Nanobody substitutions at a site on Thermococcus adenine DNA glycosylase

Target, adenine DNA glycosylase from Thermococcus: METPDENTELIEFFVNSLLSWYYQNGRNFPWRETRDPYRILVAELMLQRTKASQVVPVYLEFIKEFPDVLSLSRASPERIREYFSRLGLEWRAEKVLALAKILAEKYEGRIPCDRKELLSLPGIGQYISAAVLSFACDVPVAVVDSNVVRVLSRYFGVTPKGEGRRDRKILGLASKILPKHSHREYNFAIIDFAALICTPKKPKCKRCPLREKCSNKLL

Starting nanobody (VHH): QVQLVESGGGLVQPGGSLRLSCAASGFTSSLKVIAWFRQAPGKEREGVSWLLPEIGATTYVDSVKDRFTISRHNANNTVYLQMNMLKPEDTAIYYCAASSRFFPRSNLGLFDYWGQGTQVTVSS

Predicted starting complex, target first:
Amino acid sequence: METPDENTELIEFFVNSLLSWYYQNGRNFPWRETRDPYRILVAELMLQRTKASQVVPVYLEFIKEFPDVLSLSRASPERIREYFSRLGLEWRAEKVLALAKILAEKYEGRIPCDRKELLSLPGIGQYISAAVLSFACDVPVAVVDSNVVRVLSRYFGVTPKGEGRRDRKILGLASKILPKHSHREYNFAIIDFAALICTPKKPKCKRCPLREKCSNKLL
Amino acid sequence: QVQLVESGGGLVQPGGSLRLSCAASGFTSSLKVIAWFRQAPGKEREGVSWLLPEIGATTYVDSVKDRFTISRHNANNTVYLQMNMLKPEDTAIYYCAASSRFFPRSNLGLFDYWGQGTQVTVSS
Repeated sequence: METPDENTELIEFFVNSLLSWYYQNGRNFPWRETRDPYRILVAELMLQRTKASQVVPVYLEFIKEFPDVLSLSRASPERIREYFSRLGLEWRAEKVLALAKILAEKYEGRIPCDRKELLSLPGIGQYISAAVLSFACDVPVAVVDSNVVRVLSRYFGVTPKGEGRRDRKILGLASKILPKHSHREYNFAIIDFAALICTPKKPKCKRCPLREKCSNKLL
Repeated sequence: QVQLVESGGGLVQPGGSLRLSCAASGFTSSLKVIAWFRQAPGKEREGVSWLLPEIGATTYVDSVKDRFTISRHNANNTVYLQMNMLKPEDTAIYYCAASSRFFPRSNLGLFDYWGQGTQVTVSS
């Protein structure tokens, strides 16, 4: 008798193993301890090309000085640049201020929990919009970057075509495997797993919770 | 809105066994993590075992691995901790805890609900 779906078992093992691994090994960051869309958006704007550990002190000082959209919308560009320069992201300061002014003026200081509206905002692309929706708005959306693509490609044995973050097969797979109720934690789990275990070079397959069913288990 | 009540503690000889129960009531369907903690005299509270109800996954601190088993019985909203091969260092007050949020186990401050504890004493 054939099992109901080999892909179902493979997906369940993937999700359950990552969530279990994340519970034991996941990283803690202050932006993961809140569901405030503003604080999460600030964190995501700072995390581009910067190590999370370097972001923590800048983030905490920033949200203390600018606790909401309205306070940020009134900030001088020079003050915002001072914060972002500590992360090597000083070029973002004017876009961050423009973003805050649009949110203050058009959205009454609220971060919209809608994909189209988020994507229309300066500085917000696919990754940040998905992060706000999943981490703050409780909307089940997969957060997909090149690291997530790498993990999915290796485990499921799929080869992305072109840029993997835009490959329909990869995006469809990411959406299909996303757990309904723990999507936020799943997204944290796959992000941390890609950073700590399934790294681009020398993945740590001996300690990998997915090894049993991984298509790339030769490593 | 969730209440947790522990039972099953007591005095036991080294090498013996006890089964702790944690009866949960209220909005238990919202729980993401259920755990057992313990606190020995003069020491900080430490996690012992964790259950993730949605996926059925369990985990343990190394000192109790292969001796303790956390489980959940269908339909009665009760989580158990089977403790075998008990040692004097297992002597502690054992607490059931639960959270409606899923987070890494190192973050003790995110457990929303706690029972009042049950004493386990292992003495020769």

Residues are numbered sequentially along each chain, not by an antibody scheme. The site consists of a target helix carrying N16, L19, Y22, Y23 and Q24, the following loop with G26 and N28, and a neighboring patch with H181, S182 and E185. In the starting model, binder V33 (CDR1), W50, L52 and T59 (CDR2), and F102 and R105 (CDR3) surround target Y23. Binder P104 and S106 meet the loop, while K32 and E54 reach the neighboring patch.

All structures and effects described here come from computation, and none has been tested by experiment. Every substitution is in the binder, and each mutant is compared with the parent sequence, meaning the best design up to that point.

The mutant combining W50→D, L52→I and I55→Y in CDR2 is strongly disfavored by the calculation. It has no reliable binding pose. In the parent, W50 hydrogen-bonds to target Y23, W50 and L52 both pack against that residue, and I55 rests on target N16 and L19. A charge beside the tyrosine ring, altered branching or extra bulk against the helix could each be responsible. The starting sequence remains the parent.

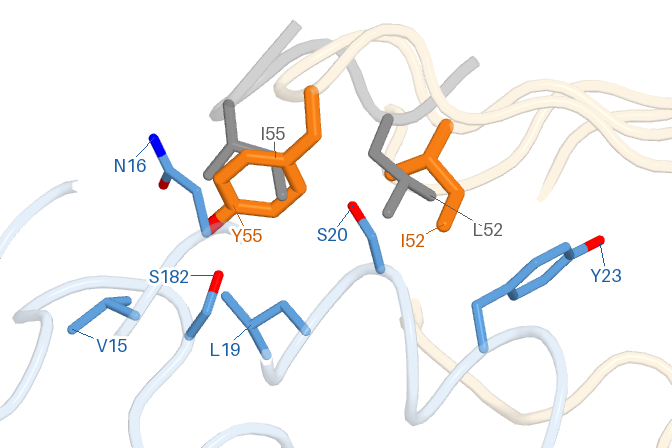
I55→Y and L52→I near target N16, L19, S20 and Y23, with old side chains in gray, new ones in orange and target residues in blue. These views use one predicted model apiece and draw its polar contacts as dashes; the text goes by what most predictions agree on, which may be fewer bonds.

Together, I34→M, W50→S and L110→K are favored by the calculation. Serine at 50 retains both the hydrogen bond and the packing with target Y23, so these do not require a large ring. In CDR3, L110 has no lasting target contact, whereas K110 forms a salt bridge with target E33. Position 34 in CDR1 stays out of the interface. The new charge pair is a plausible source of the gain, although no substitution is isolated. This mutant becomes the parent.

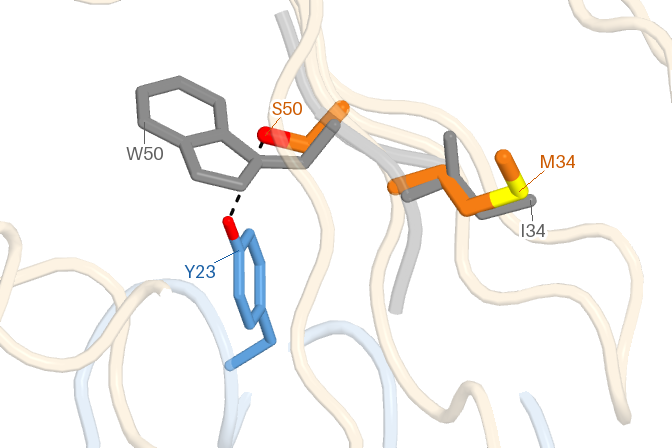
W50→S and I34→M, shown with target Y23.

L52→R alone is strongly disfavored by the calculation, and the nanobody can no longer be placed with confidence. Leucine supplies a compact nonpolar surface against target Y23. Arginine is longer and charged, and probably cannot be accommodated in the same close packing. L52 is kept.

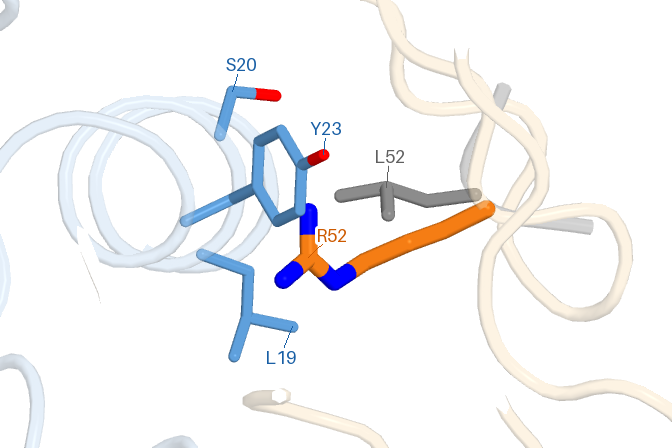
L52→R beside target L19, S20 and Y23.

The set E54→N, A57→S, P104→Q and R105→F is also strongly disfavored, leaving no dependable model of the complex. In the parent, E54 hydrogen-bonds to target S182, A57 grazes target S20, and P104 packs on target Y22, G26 and N28. R105 lies against target Y23 and shares a backbone-to-backbone hydrogen bond with it. Replacing both the proline and its neighbor may reshape CDR3, but the CDR2 changes could contribute too. None is retained.

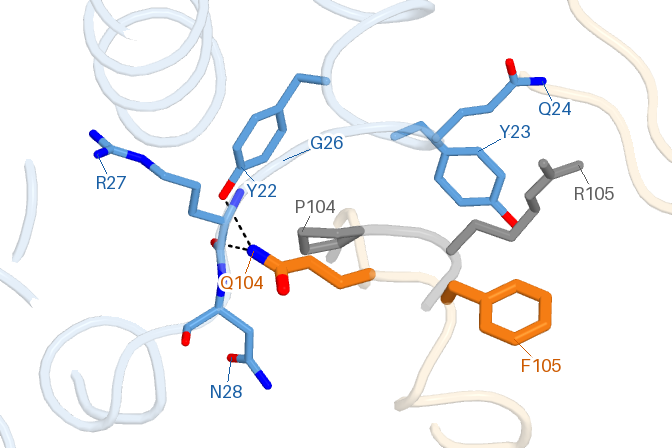
P104→Q and R105→F with target Y22, Y23, Q24 and the G26–N28 loop.

With V33→I and N107→S, the mutant is favored by the calculation. Isoleucine packs on target Y23 as valine does, with one more carbon to fill the space. In CDR3, N107 only brushes target N28, while the shorter serine makes a hydrogen bond to it. Either change could improve the fit, and both pass into the parent sequence.

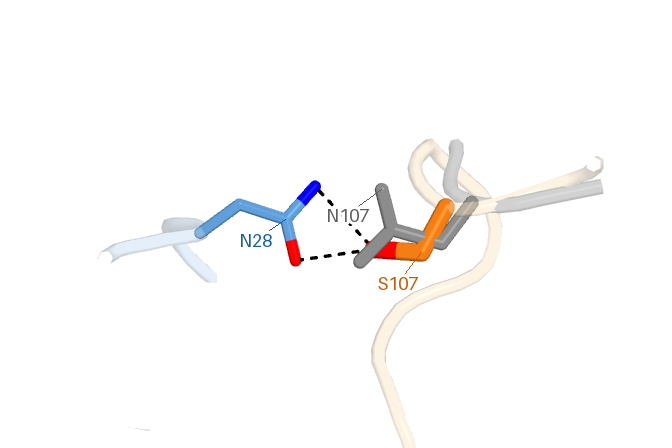
N107→S next to target N28.

The calculation strongly disfavors the single substitution S50→L, for which it finds no trustworthy pose. Leucine cannot make the side-chain hydrogen bond to target Y23 that serine and the original tryptophan both offer. Since the larger tryptophan fits here, lost polarity or an awkward branched shape is a likelier cause than size alone. S50 stays.

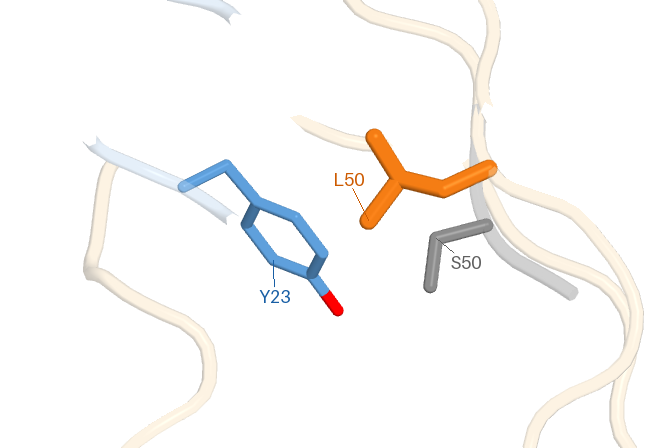
S50→L beside target Y23.

A mutant carrying I33→M, A57→E, R105→Y and S107→N is strongly disfavored and has no well-defined placement. It alters I33 and R105, which flank target Y23, adds a charge near target S20, and removes the serine that bonds to target N28. Asparagine at 107 is compatible with the pose in earlier parents, so that reversion is unlikely to explain the result by itself. The parent is unchanged.

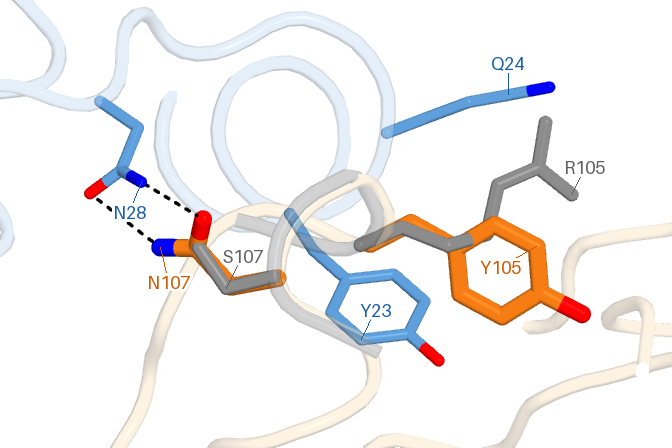
R105→Y and S107→N with target Y23, Q24 and N28.

Changing CDR3 by F102→S, F103→P and R105→H is strongly disfavored by the calculation. The predicted binding mode becomes uncertain. Parent F102 spans target L19, Y23 and E185, a surface that serine is too small to cover. F103 has only slight contact with target Y23, but a proline there would constrain the loop next to P104. Histidine also replaces the long R105 side chain along target Y23. These effects cannot be separated, and the mutant is dropped.

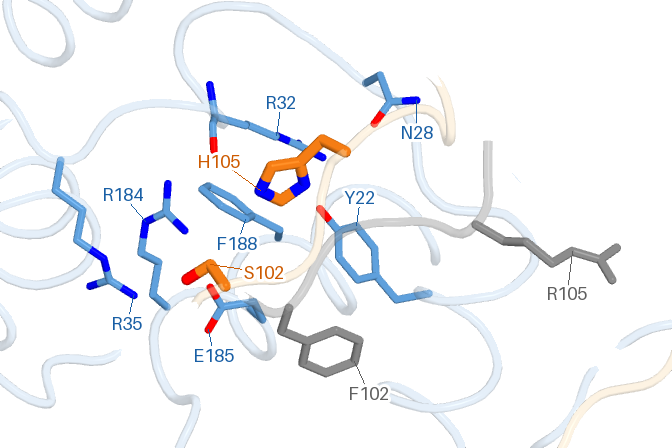
R105→H and F102→S overlaid on the parent pose, with target residues including Y22, N28, R184 and E185.

For L52→F, P104→F, S106→T and S107→N, the outcome is strongly unfavorable, again without a credible pose. Aromatic rings replace the smaller side chains that sit on target Y23 (L52) and on target Y22 and G26 (P104). Both serines that hydrogen-bond to target N28 change as well. Crowding against the helix is a reasonable guess, though it is not shown directly. The parent stands.

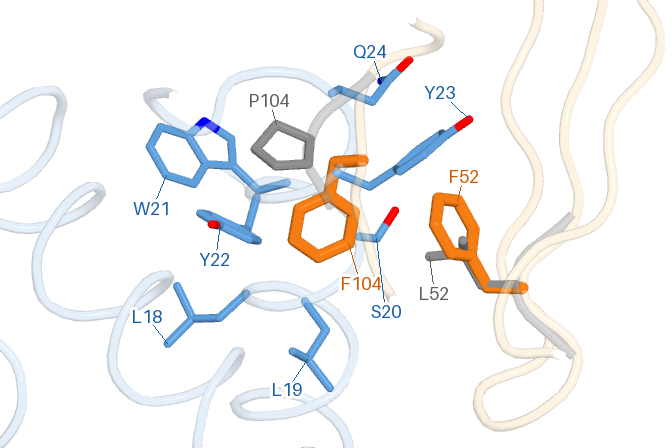
P104→F and L52→F overlaid on the parent pose, against the target stretch from L18 to Q24.

P104→V on its own is disfavored by the calculation. The pose survives, and valine packs on target Y22 and G26 as proline does. Nearby, binder F102 gains contact with target Y22 and loses it with target L19. This shift suggests that the proline ring holds CDR3 in shape, a role that a nonpolar side chain of similar size does not fill. P104 is retained.

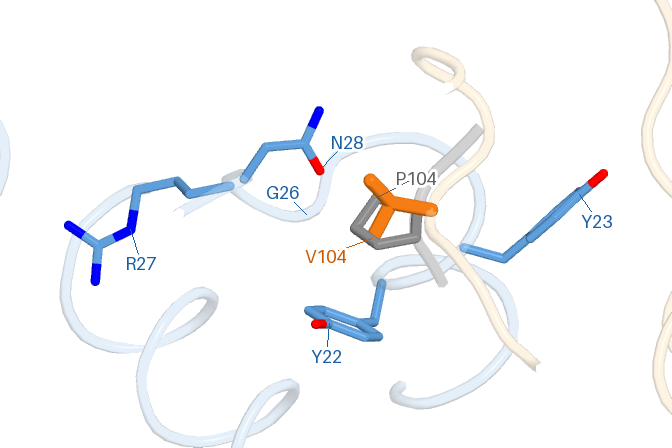
P104→V with target Y22, Y23, G26, R27 and N28.

S106→L is strongly disfavored, and no convincing complex is predicted. The parent serine hydrogen-bonds to target N28. Leucine removes that bond and puts a branched, nonpolar group beside a polar loop. The mismatch may matter as much as the lost bond, and this mutant cannot distinguish them. It is not carried forward.

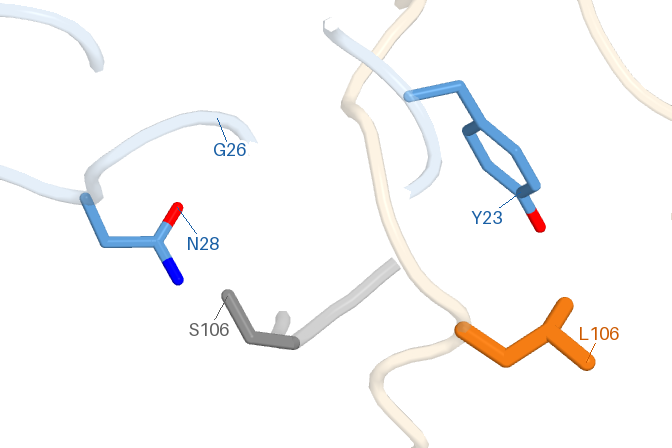
S106→L overlaid on the parent pose near target Y23, G26 and N28.

The combination I33→L, L52→R, F102→W and K110→R is strongly disfavored by the calculation and yields no reliable pose. Three of the parent residues, I33, L52 and F102, pack on target Y23, and K110 pairs with target E33. Because L52→R disrupts an earlier parent by itself, it may suffice here, so little can be learned about the more conservative substitutions. All are discarded.

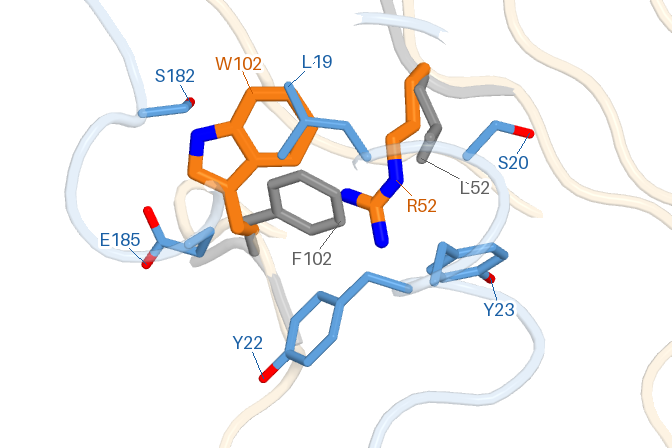
F102→W and L52→R overlaid on the parent pose, with target L19, Y22, Y23, S182 and E185.

S50→F, L52→V, I55→L and R105→K together are strongly disfavored. Here the nanobody does keep a pose. V52 still packs on target Y23, and L55 covers target N16, L19 and S20 as isoleucine does. K105 preserves the backbone bond and packing with target Y23 and adds packing and a hydrogen bond with target Q24, while binder P104 gains contact with target Y23. However, F50 has no hydrogen bond to target Y23 and scarcely reaches it, and binder E54 loses its bond to target S182. These losses may outweigh the gains, in keeping with the result for S50→L. The parent is kept.

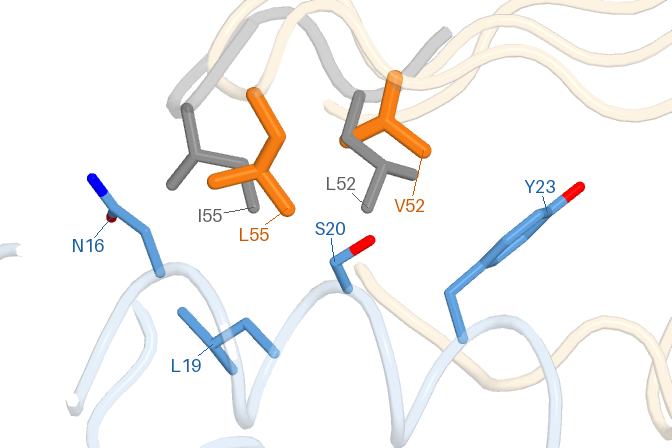
I55→L and L52→V against target N16, L19, S20 and Y23.

The mutant with G56→N, S106→K, S107→Y and F111→Y is favored by the calculation. Both serine hydrogen bonds to target N28 disappear, and K106 makes no persistent target contact. Instead, Y107 packs on target R27 and N28, and binder F103 packs on target N28 and R32. The salt bridge from binder K110 to target E33 is lost. Position 56 stays clear of the target, and position 111 still only grazes target Y23. Aromatic packing over the loop appears to compensate for the polar contacts. The bond from S106 is therefore dispensable in this setting, perhaps because a flexible, charged lysine can face solvent more readily than leucine. All four substitutions enter the parent.

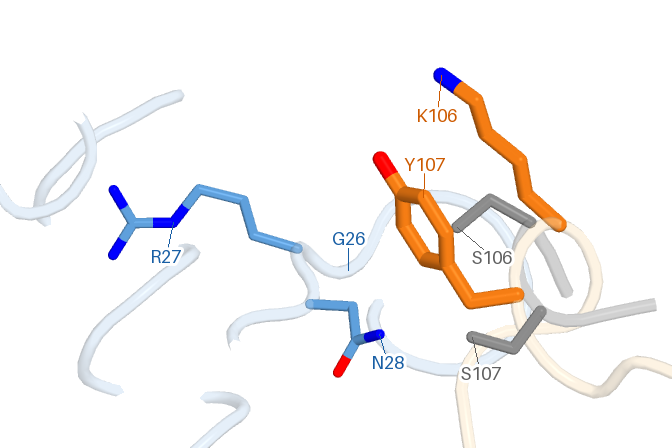
S107→Y and S106→K at target G26, R27 and N28.

Introducing F103→Y and P104→M is strongly disfavored, with the binding pose left unresolved. Parent F103 lies on target N28 and R32, and P104 on target Y22 and G26. Given the effect of P104→V, losing the proline is a likely contributor, but the added hydroxyl at 103 is not tested separately. Neither change is adopted.

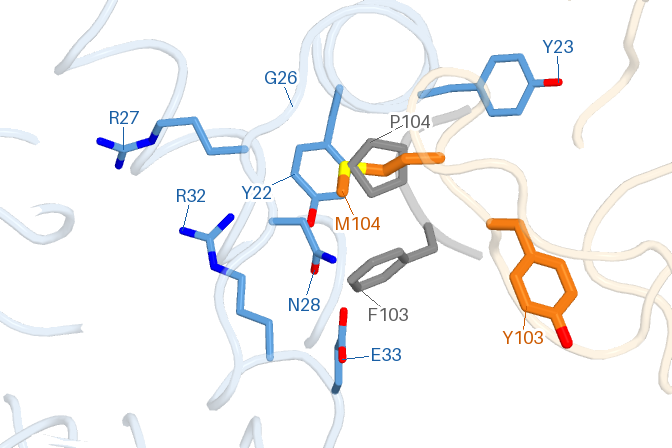
P104→M and F103→Y with target residues including Y22, G26, N28 and R32.

D112→L, in CDR3, is favored by the calculation. Neither aspartate nor leucine makes a steady target contact, so the effect appears indirect. Binder K110 regains its salt bridge with target E33, binder K32 hydrogen-bonds to target S182, and binder E54 packs on target H181, while binder F103 loses contact with target R32. Removing a negative charge may free K110 or adjust the loop, but the contacts do not establish how. This mutant becomes the parent.

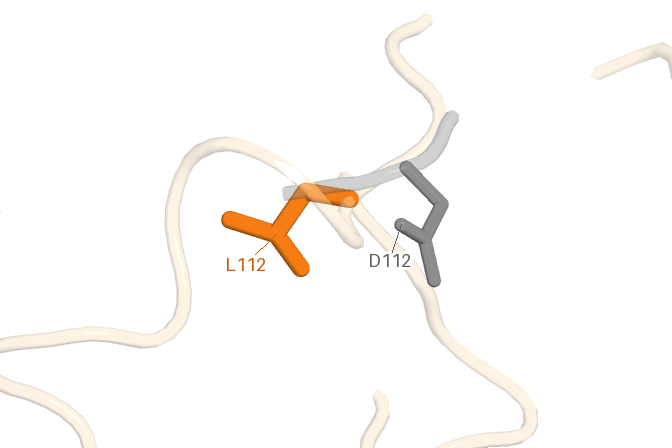
D112→L with the previous binder overlaid on the new pose and no target residue near enough to be drawn.

The substitutions I33→T, S50→T and R105→K are jointly disfavored by the calculation. T50 maintains the hydrogen bond and packing with target Y23, and K105 again keeps the backbone bond while reaching target Q24. The smaller, more polar T33 largely loses the packing of isoleucine on target Y23. Binder K32 also loses its bond to target S182, and binder T59 its packing on target Q24. Weaker enclosure of the tyrosine is a plausible cause, though it is not isolated. The parent is retained.

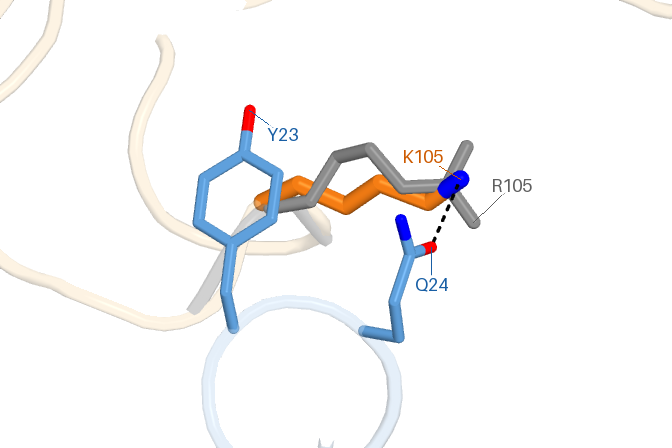
R105→K beside target Y23 and Q24.

The best design is thus the D112→L mutant, which the calculation strongly favors over the start and models with a confident interface. It carries V33→I, I34→M, W50→S, G56→N, S106→K, N107→Y, L110→K, F111→Y and D112→L.

Final nanobody: QVQLVESGGGLVQPGGSLRLSCAASGFTSSLKIMAWFRQAPGKEREGVSSLLPEINATTYVDSVKDRFTISRHNANNTVYLQMNMLKPEDTAIYYCAASSRFFPRKYLGKYLYWGQGTQVTVSS

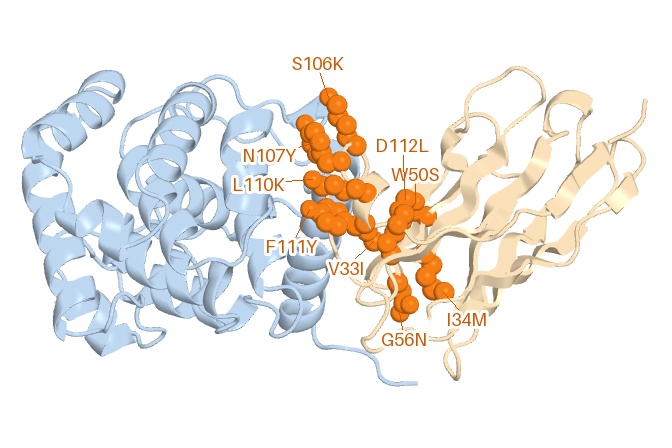
The final complex, with the target in pale blue, the binder in pale orange and side chains that differ from the start as orange spheres.

The predictions favor a binder that closely encloses target Y23. This takes aliphatic side chains at binder I33 and L52, a neutral hydrogen-bonding residue such as serine at 50, the ring of F102, and R105 with its backbone bond. Proline is preferred at 104, against target Y22 and G26. Around this core, binder I55 covers target N16, L19 and S20, binder T59 meets target Q24, and the polar K32 and E54 bond to target S182. The favored designs also place aromatic F103 and Y107 over the target loop at R27 and N28, and a positive K110 opposite target E33. Leucine is preferred to aspartate at 112 despite lying outside the interface.

The clearest things to avoid, each disfavored as a single substitution, are arginine at 52, leucine at 50 or 106, and valine at 104. Every mutant that replaces F102 or R105 is also disfavored, although always in company with other changes. Binder R101 remains close to the like charge of target R184, and whether changing it would improve predicted binding is untested.